Mutating a nanobody against a Paenibacillus acyl-CoA thioesterase

The target is an acyl-CoA thioesterase from Paenibacillus: MMSESNEKVQLPAKPSKDSRTLMTQLIFPLDTNHHDTMFGGKLMEYMDKVAAISAMRHARMRVVTASTDSLDFLAPIHVGEVIEVEAFVTWTRRSSMEIYVSVNSENLYTGSRKTTVTAFFTFVALDENGKPAEISKVFPESELERQLHASAPARHELRKARKSDRTSKA

The starting nanobody, numbered sequentially rather than by an antibody scheme: QWQLVESGGGLVQAGGSLRLSCTASGFTVRKNLVGWYRQTAGNEREWVAFINPSGSTNYADSVKGRFTISRDNAKNTVYLQMNSLKPEDTAVYYCATLSPTNPPGLSWGQGTPVTVSS

Structure prediction before any mutation:
Amino acid sequence: MMSESNEKVQLPAKPSKDSRTLMTQLIFPLDTNHHDTMFGGKLMEYMDKVAAISAMRHARMRVVTASTDSLDFLAPIHVGEVIEVEAFVTWTRRSSMEIYVSVNSENLYTGSRKTTVTAFFTFVALDENGKPAEISKVFPESELERQLHASAPARHELRKARKSDRTSKA
Amino acid sequence: QWQLVESGGGLVQAGGSLRLSCTASGFTVRKNLVGWYRQTAGNEREWVAFINPSGSTNYADSVKGRFTISRDNAKNTVYLQMNSLKPEDTAVYYCATLSPTNPPGLSWGQGTPVTVSS
């Protein structure tokens, strides 16, 4: 008897921790303004790269940045501090991923640490033909992962509303 | 503290209607995204509908055309009008808003159960 079903087998879900990516970077004077605080653009470059790696770890295919939003600068970063940039996938749609990125700074002399920046990035996975491709769903495990996963649809809705507002000026 | 209180759940026959209410305190529904989620036993909560501060709305595909989210800014209340109800709409319905925390989370109500019988 031939199969009567054409239903696609769903991709197995993956935990957020499988995409977790961490980068440590010392901050040099070249990375800072004349007040010895880090340039926001340079920080964004690091965050985007770590987020992209996180997205690729989840999707295991090429990704492109679709948007960067929800950037909260909580504290300045100074020359001689170390930053630790962490990213993981919080939520997925069929071909897109939301990635949470947090940046912690550490004073190497005192050991004090603080969260300085957080942001959300959206990436789209592409197949070998450059078309959006289906990816695994993500499931949370830690309390932070569950919090971010549950709130992600609301953040997605706000992103859509902002996009709509830019195209619909009154 | 940000609080949300749902009401209006109950038992209804398929094809029937219910209106859920969510009264907010500690924040204004005019200035904050508010939405409805629902949860069936053994599953994670899934979003159903959102209303943005601008007043624009969005719906999950499974409820489009049947459910309507609205708000009354004077009463600081958000509503979910549920029409043409199906047995698969059976769930506990939660009102939620994005908390101002960092990292952001949701503030939830206690939930109001809805049962749709065949």

All structures and binding outcomes here are computational estimates, and none has been measured.

With N58H introduced in CDR2, predicted affinity falls sharply. Asn58 hydrogen-bonds to and rests against target Glu157, and the larger histidine ring may not fit that arrangement. The variant has no reliable pose to confirm this.

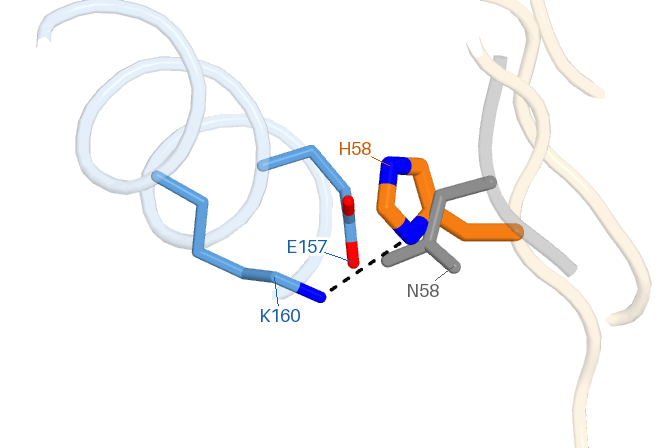
N58H beside target Glu157 and Lys160, with the old side chain gray, the new one orange and target residues blue. Each close-up shows one of several predicted models, with close polar atoms joined by dashes; the description keeps to bonds found in a majority of the models.

If you make N52R in CDR2, modelled binding goes down steeply. Asn52 only grazes target Glu157, Leu158 and Ala161, and the arginine variant cannot be placed with confidence, so the contacts leave the loss unexplained.

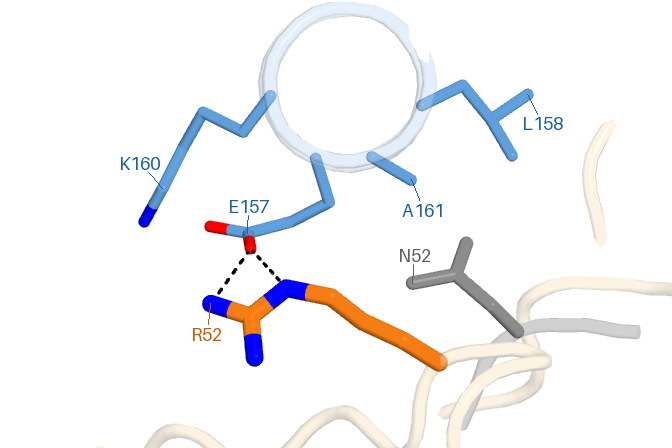
N52R near target Glu157, Leu158, Lys160 and Ala161.

One would expect the CDR3 variant L98G to bind far more weakly than the parent sequence. Leu98 lies against Ala154, Arg155 and Leu158 on a target helix. Glycine yields no dependable complex, probably because it removes that nonpolar cover and loosens the loop.

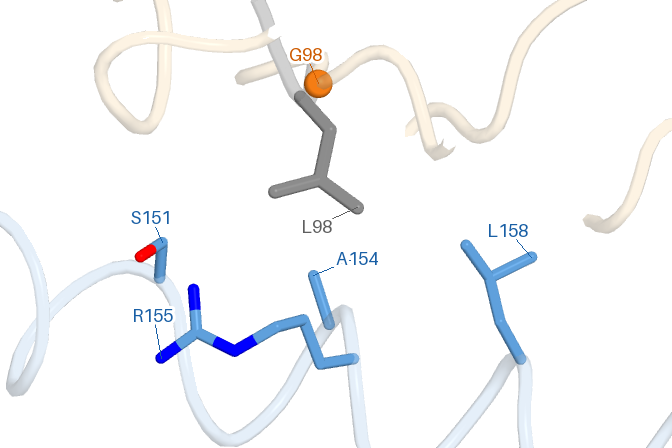
L98G overlaid on the parent pose, with target Ser151, Ala154, Arg155 and Leu158.

For L33Y, N52F, S56Y and P104W together, the computed verdict is a large loss. In the parent, Leu33 of CDR1 meets target Ala154 and Leu158, Pro104 meets target Phe120, and the other two contribute little contact. Four aromatic rings may crowd the interface, but no convincing pose emerges and no single mutation can be blamed.

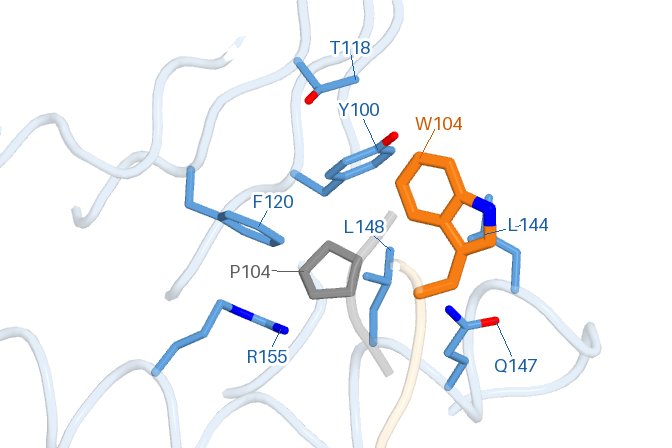
P104W overlaid on the parent pose, with target residues including Tyr100, Phe120 and Gln147.

With G105K installed in CDR3, the nanobody is predicted to be a better binder. Gly105 only brushes target Gln147 and Ser151, whereas lysine lays its long side chain against Gln147. That packing apparently outweighs the loss of a backbone hydrogen bond from binder Pro103 to the same glutamine. G105K joins the parent sequence.

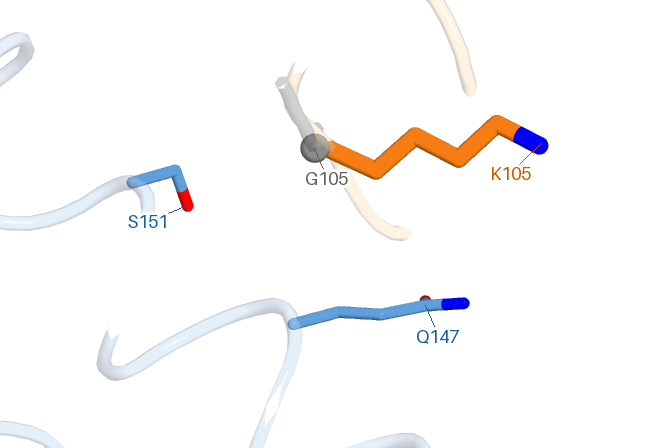
G105K beside target Gln147 and Ser151.

With N52R made on this new parent, the modelled interaction is undermined. Asparagine makes little contact, while arginine forms a salt bridge with target Glu157 and hydrogen-bonds to its backbone. It also brings positive charge close to target Lys160, which may cost more than the new bonds return.

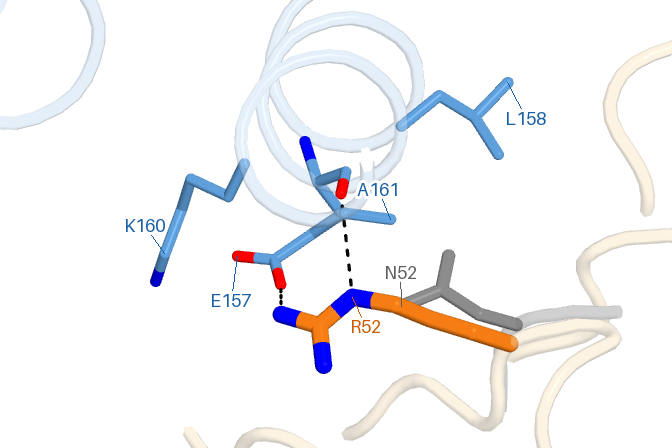
N52R among target Glu157, Leu158, Lys160 and Ala161.

With F50Y introduced in CDR2, predicted affinity drops a long way. Phe50 sits against target Pro153, Ala154 and Glu157, and the tyrosine variant finds no reliable pose. Only a hydroxyl is added, suggesting that this patch has no room or no suitable partner for it.

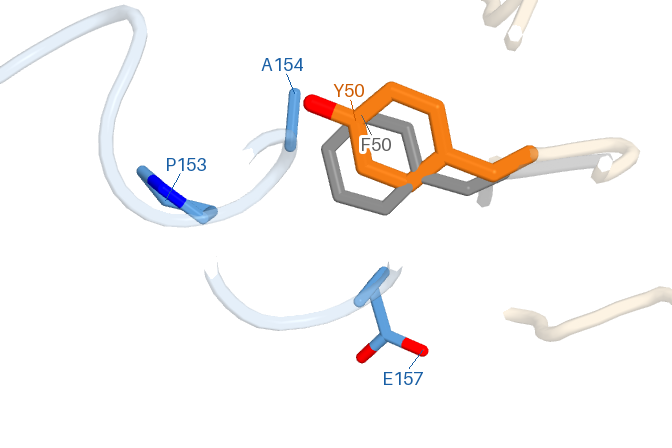
F50Y with target Pro153, Ala154 and Glu157.

If you make L98D, computed binding goes down sharply. Leu98 rests on target Ala154 and Arg155, and although aspartate could in principle pair with the arginine, no credible complex results. As with glycine, the likely problem is lost hydrophobic packing, here compounded by burying a charge.

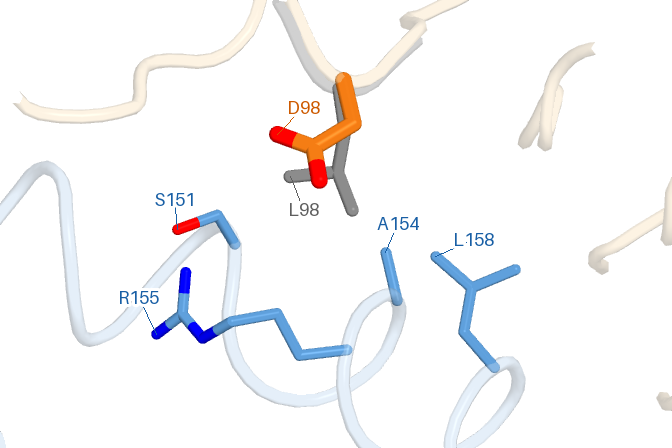
L98D overlaid on the parent pose, with target Ser151, Ala154, Arg155 and Leu158.

One would expect P104K to bind more tightly than the parent sequence. Proline packs against target Phe120 alone, while lysine also reaches target Tyr100 and Leu148, presumably using its methylene chain as a hydrophobic arm. Backbone hydrogen bonds appear from Lys104 to target Ser151 and from binder Pro103 to target Arg155, perhaps because the loop is freer to settle. The mutation is kept.

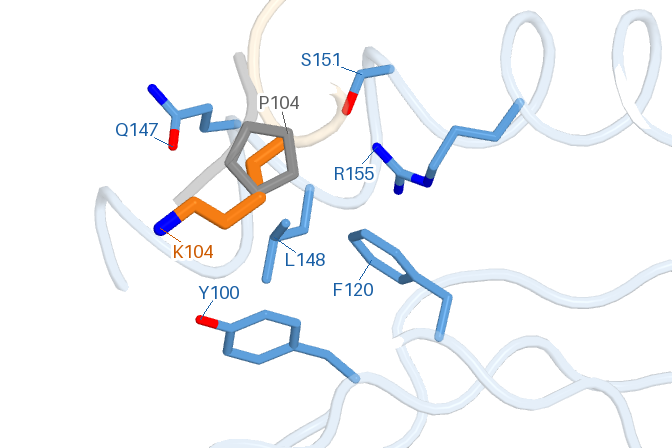
P104K with target Tyr100, Phe120, Gln147, Leu148, Ser151 and Arg155.

For N52R, S54D, N58S and P103L together, the predicted verdict is a gain. Arg52 again pairs with target Glu157 near Lys160, and Ser58 hydrogen-bonds to both of those residues, where asparagine reached only the glutamate. Leu103 keeps the backbone bond to target Arg155 and adds packing against it, while Asp54 makes no lasting contact. Since N52R alone loses twice, its new surroundings probably matter, but the credit cannot be divided. All four are carried forward.

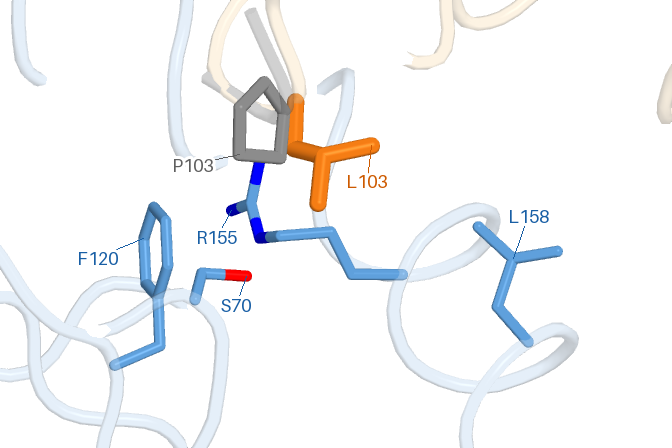
P103L with target Ser70, Phe120, Arg155 and Leu158.

With L33W, S58N, L98F and K104Y installed, the nanobody is expected to be a far poorer binder. Both leucines already lie against the target helix, Ser58 bonds to target Glu157 and Lys160, and Lys104 covers the patch around target Phe120. Three bulky rings may overfill these sites, though there is no trustworthy pose to inspect.

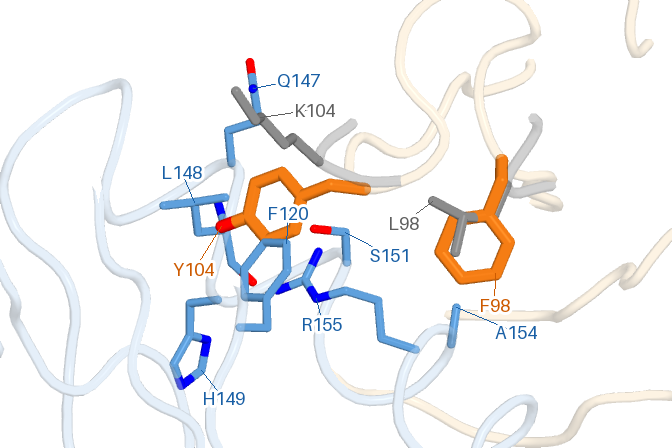
K104Y and L98F overlaid on the parent pose, with target residues including Phe120, Leu148, Ala154 and Arg155.

L98I leaves the modelled interaction essentially undisturbed. Isoleucine keeps the contact with target Ala154 but gives up Arg155, while binder Lys104 gains a hydrogen bond to target Thr118. A similarly sized aliphatic residue seems acceptable, and the parent retains Leu98.

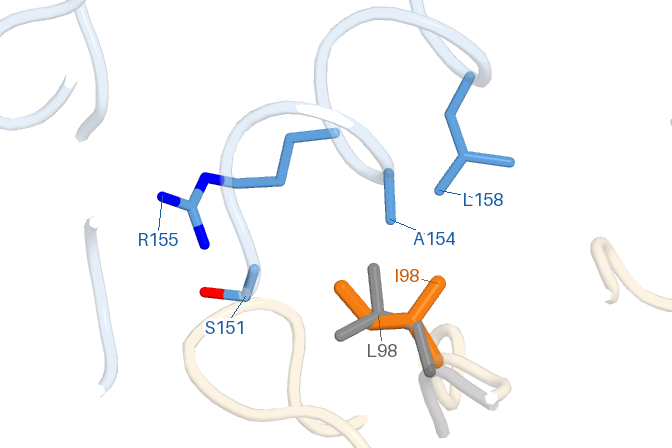
L98I with target Ser151, Ala154, Arg155 and Leu158.

With F50N, R52Y, S58V and L98M introduced, predicted affinity falls steeply. The variant lacks the ring that covers target Pro153 and Ala154, as well as both side chains that bond to target Glu157. Those losses plausibly explain why no clear pose is found, and the methionine cannot be judged separately.

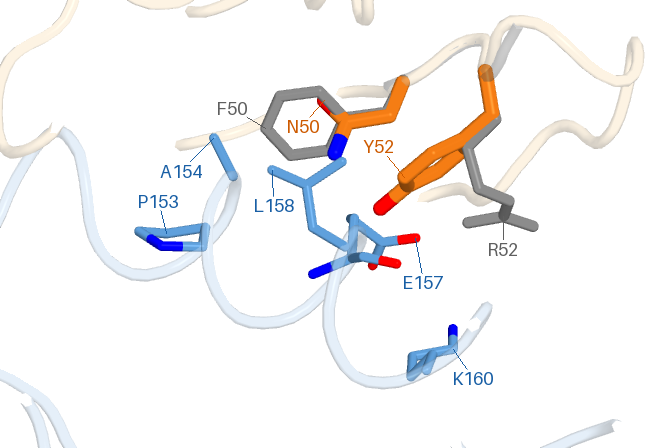
R52Y and F50N overlaid on the parent pose, with target Pro153, Ala154, Glu157, Leu158 and Lys160.

If you make F50I, S58Q, K104T and K105Y, computed binding goes down by a wide margin. Ile50 and Gln58 lose steady contact with the target. Thr104 retains target Leu148 and Ser151 but no longer reaches Tyr100 or Phe120, while Tyr105 still leans on target Gln147. Binder Tyr37 also loses its bond to the backbone of target Ala150, and new packing around target Pro153 and Glu157 apparently fails to compensate.

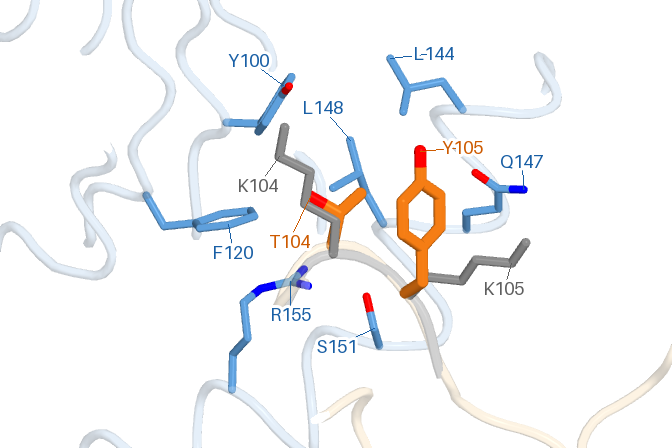
K104T and K105Y with target residues including Tyr100, Phe120, Gln147 and Leu148.

One would expect K105T to bind more weakly than the parent sequence. The shorter threonine scarcely reaches target Gln147, and binder Lys104 loses its backbone bond to that residue, though it gains a hydrogen bond to target Thr118. Binder Leu33 and Glu44 shed some packing too. Taken with the original glycine, this suggests that reach matters at position 105.

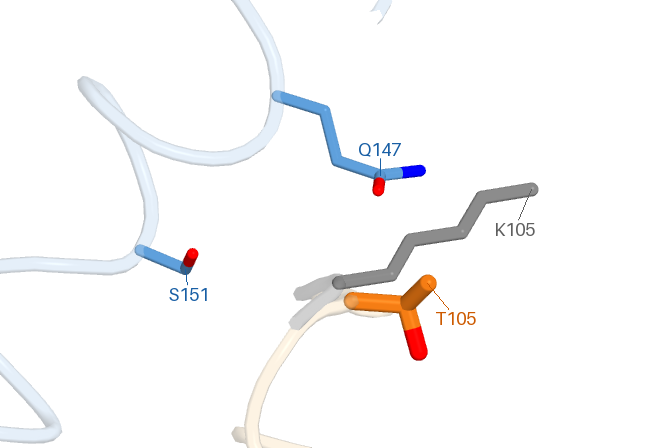
K105T beside target Gln147 and Ser151.

For P100R in CDR3, the computed verdict is neutral. Binder Pro100 has no steady contact to lose, and arginine adds only a like charge near target Arg162, at little apparent cost. The proline stays.

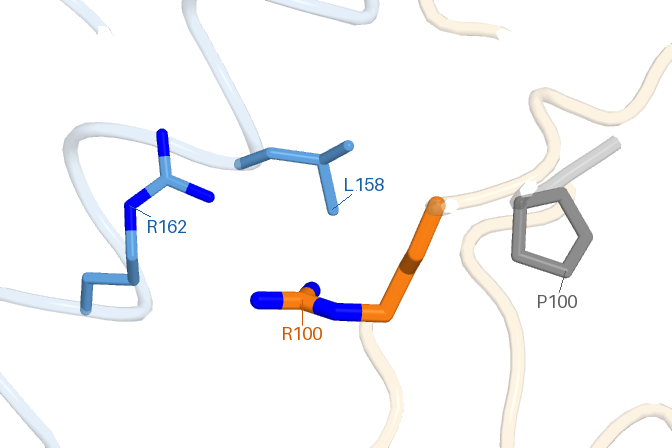
P100R near target Leu158 and Arg162.

The best design carries N52R, S54D, N58S, P103L, P104K and G105K, and is predicted to bind far better than the start, with a confidently modelled interface: QWQLVESGGGLVQAGGSLRLSCTASGFTVRKNLVGWYRQTAGNEREWVAFIRPDGSTSYADSVKGRFTISRDNAKNTVYLQMNSLKPEDTAVYYCATLSPTNLKKLSWGQGTPVTVSS

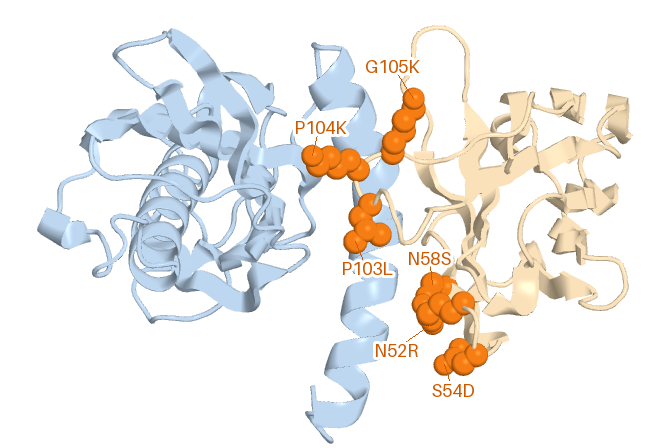
The final complex, with the target pale blue, the binder pale orange and the mutated side chains as orange spheres.

The predictions favor a binder that lays closely fitting nonpolar side chains along the target helix from Ala150 to Leu158: leucine at 33, phenylalanine at 50, and leucine or isoleucine at 98, supported by the unchanged Tyr37, Trp47, Leu106 and Trp108. In CDR3 they favor long, flexible side chains, with Lys104 reaching target Tyr100, Phe120 and Leu148, and Lys105 lying against target Gln147. Arg52 and Ser58 facing target Glu157, and Leu103 against target Arg155, are favored as part of a combination that includes Asp54. The things to avoid are glycine or aspartate at 98, tyrosine at 50, histidine at 58, a short side chain at 105, arginine at 52 introduced alone, and several new aromatic rings at once in sites that are already filled.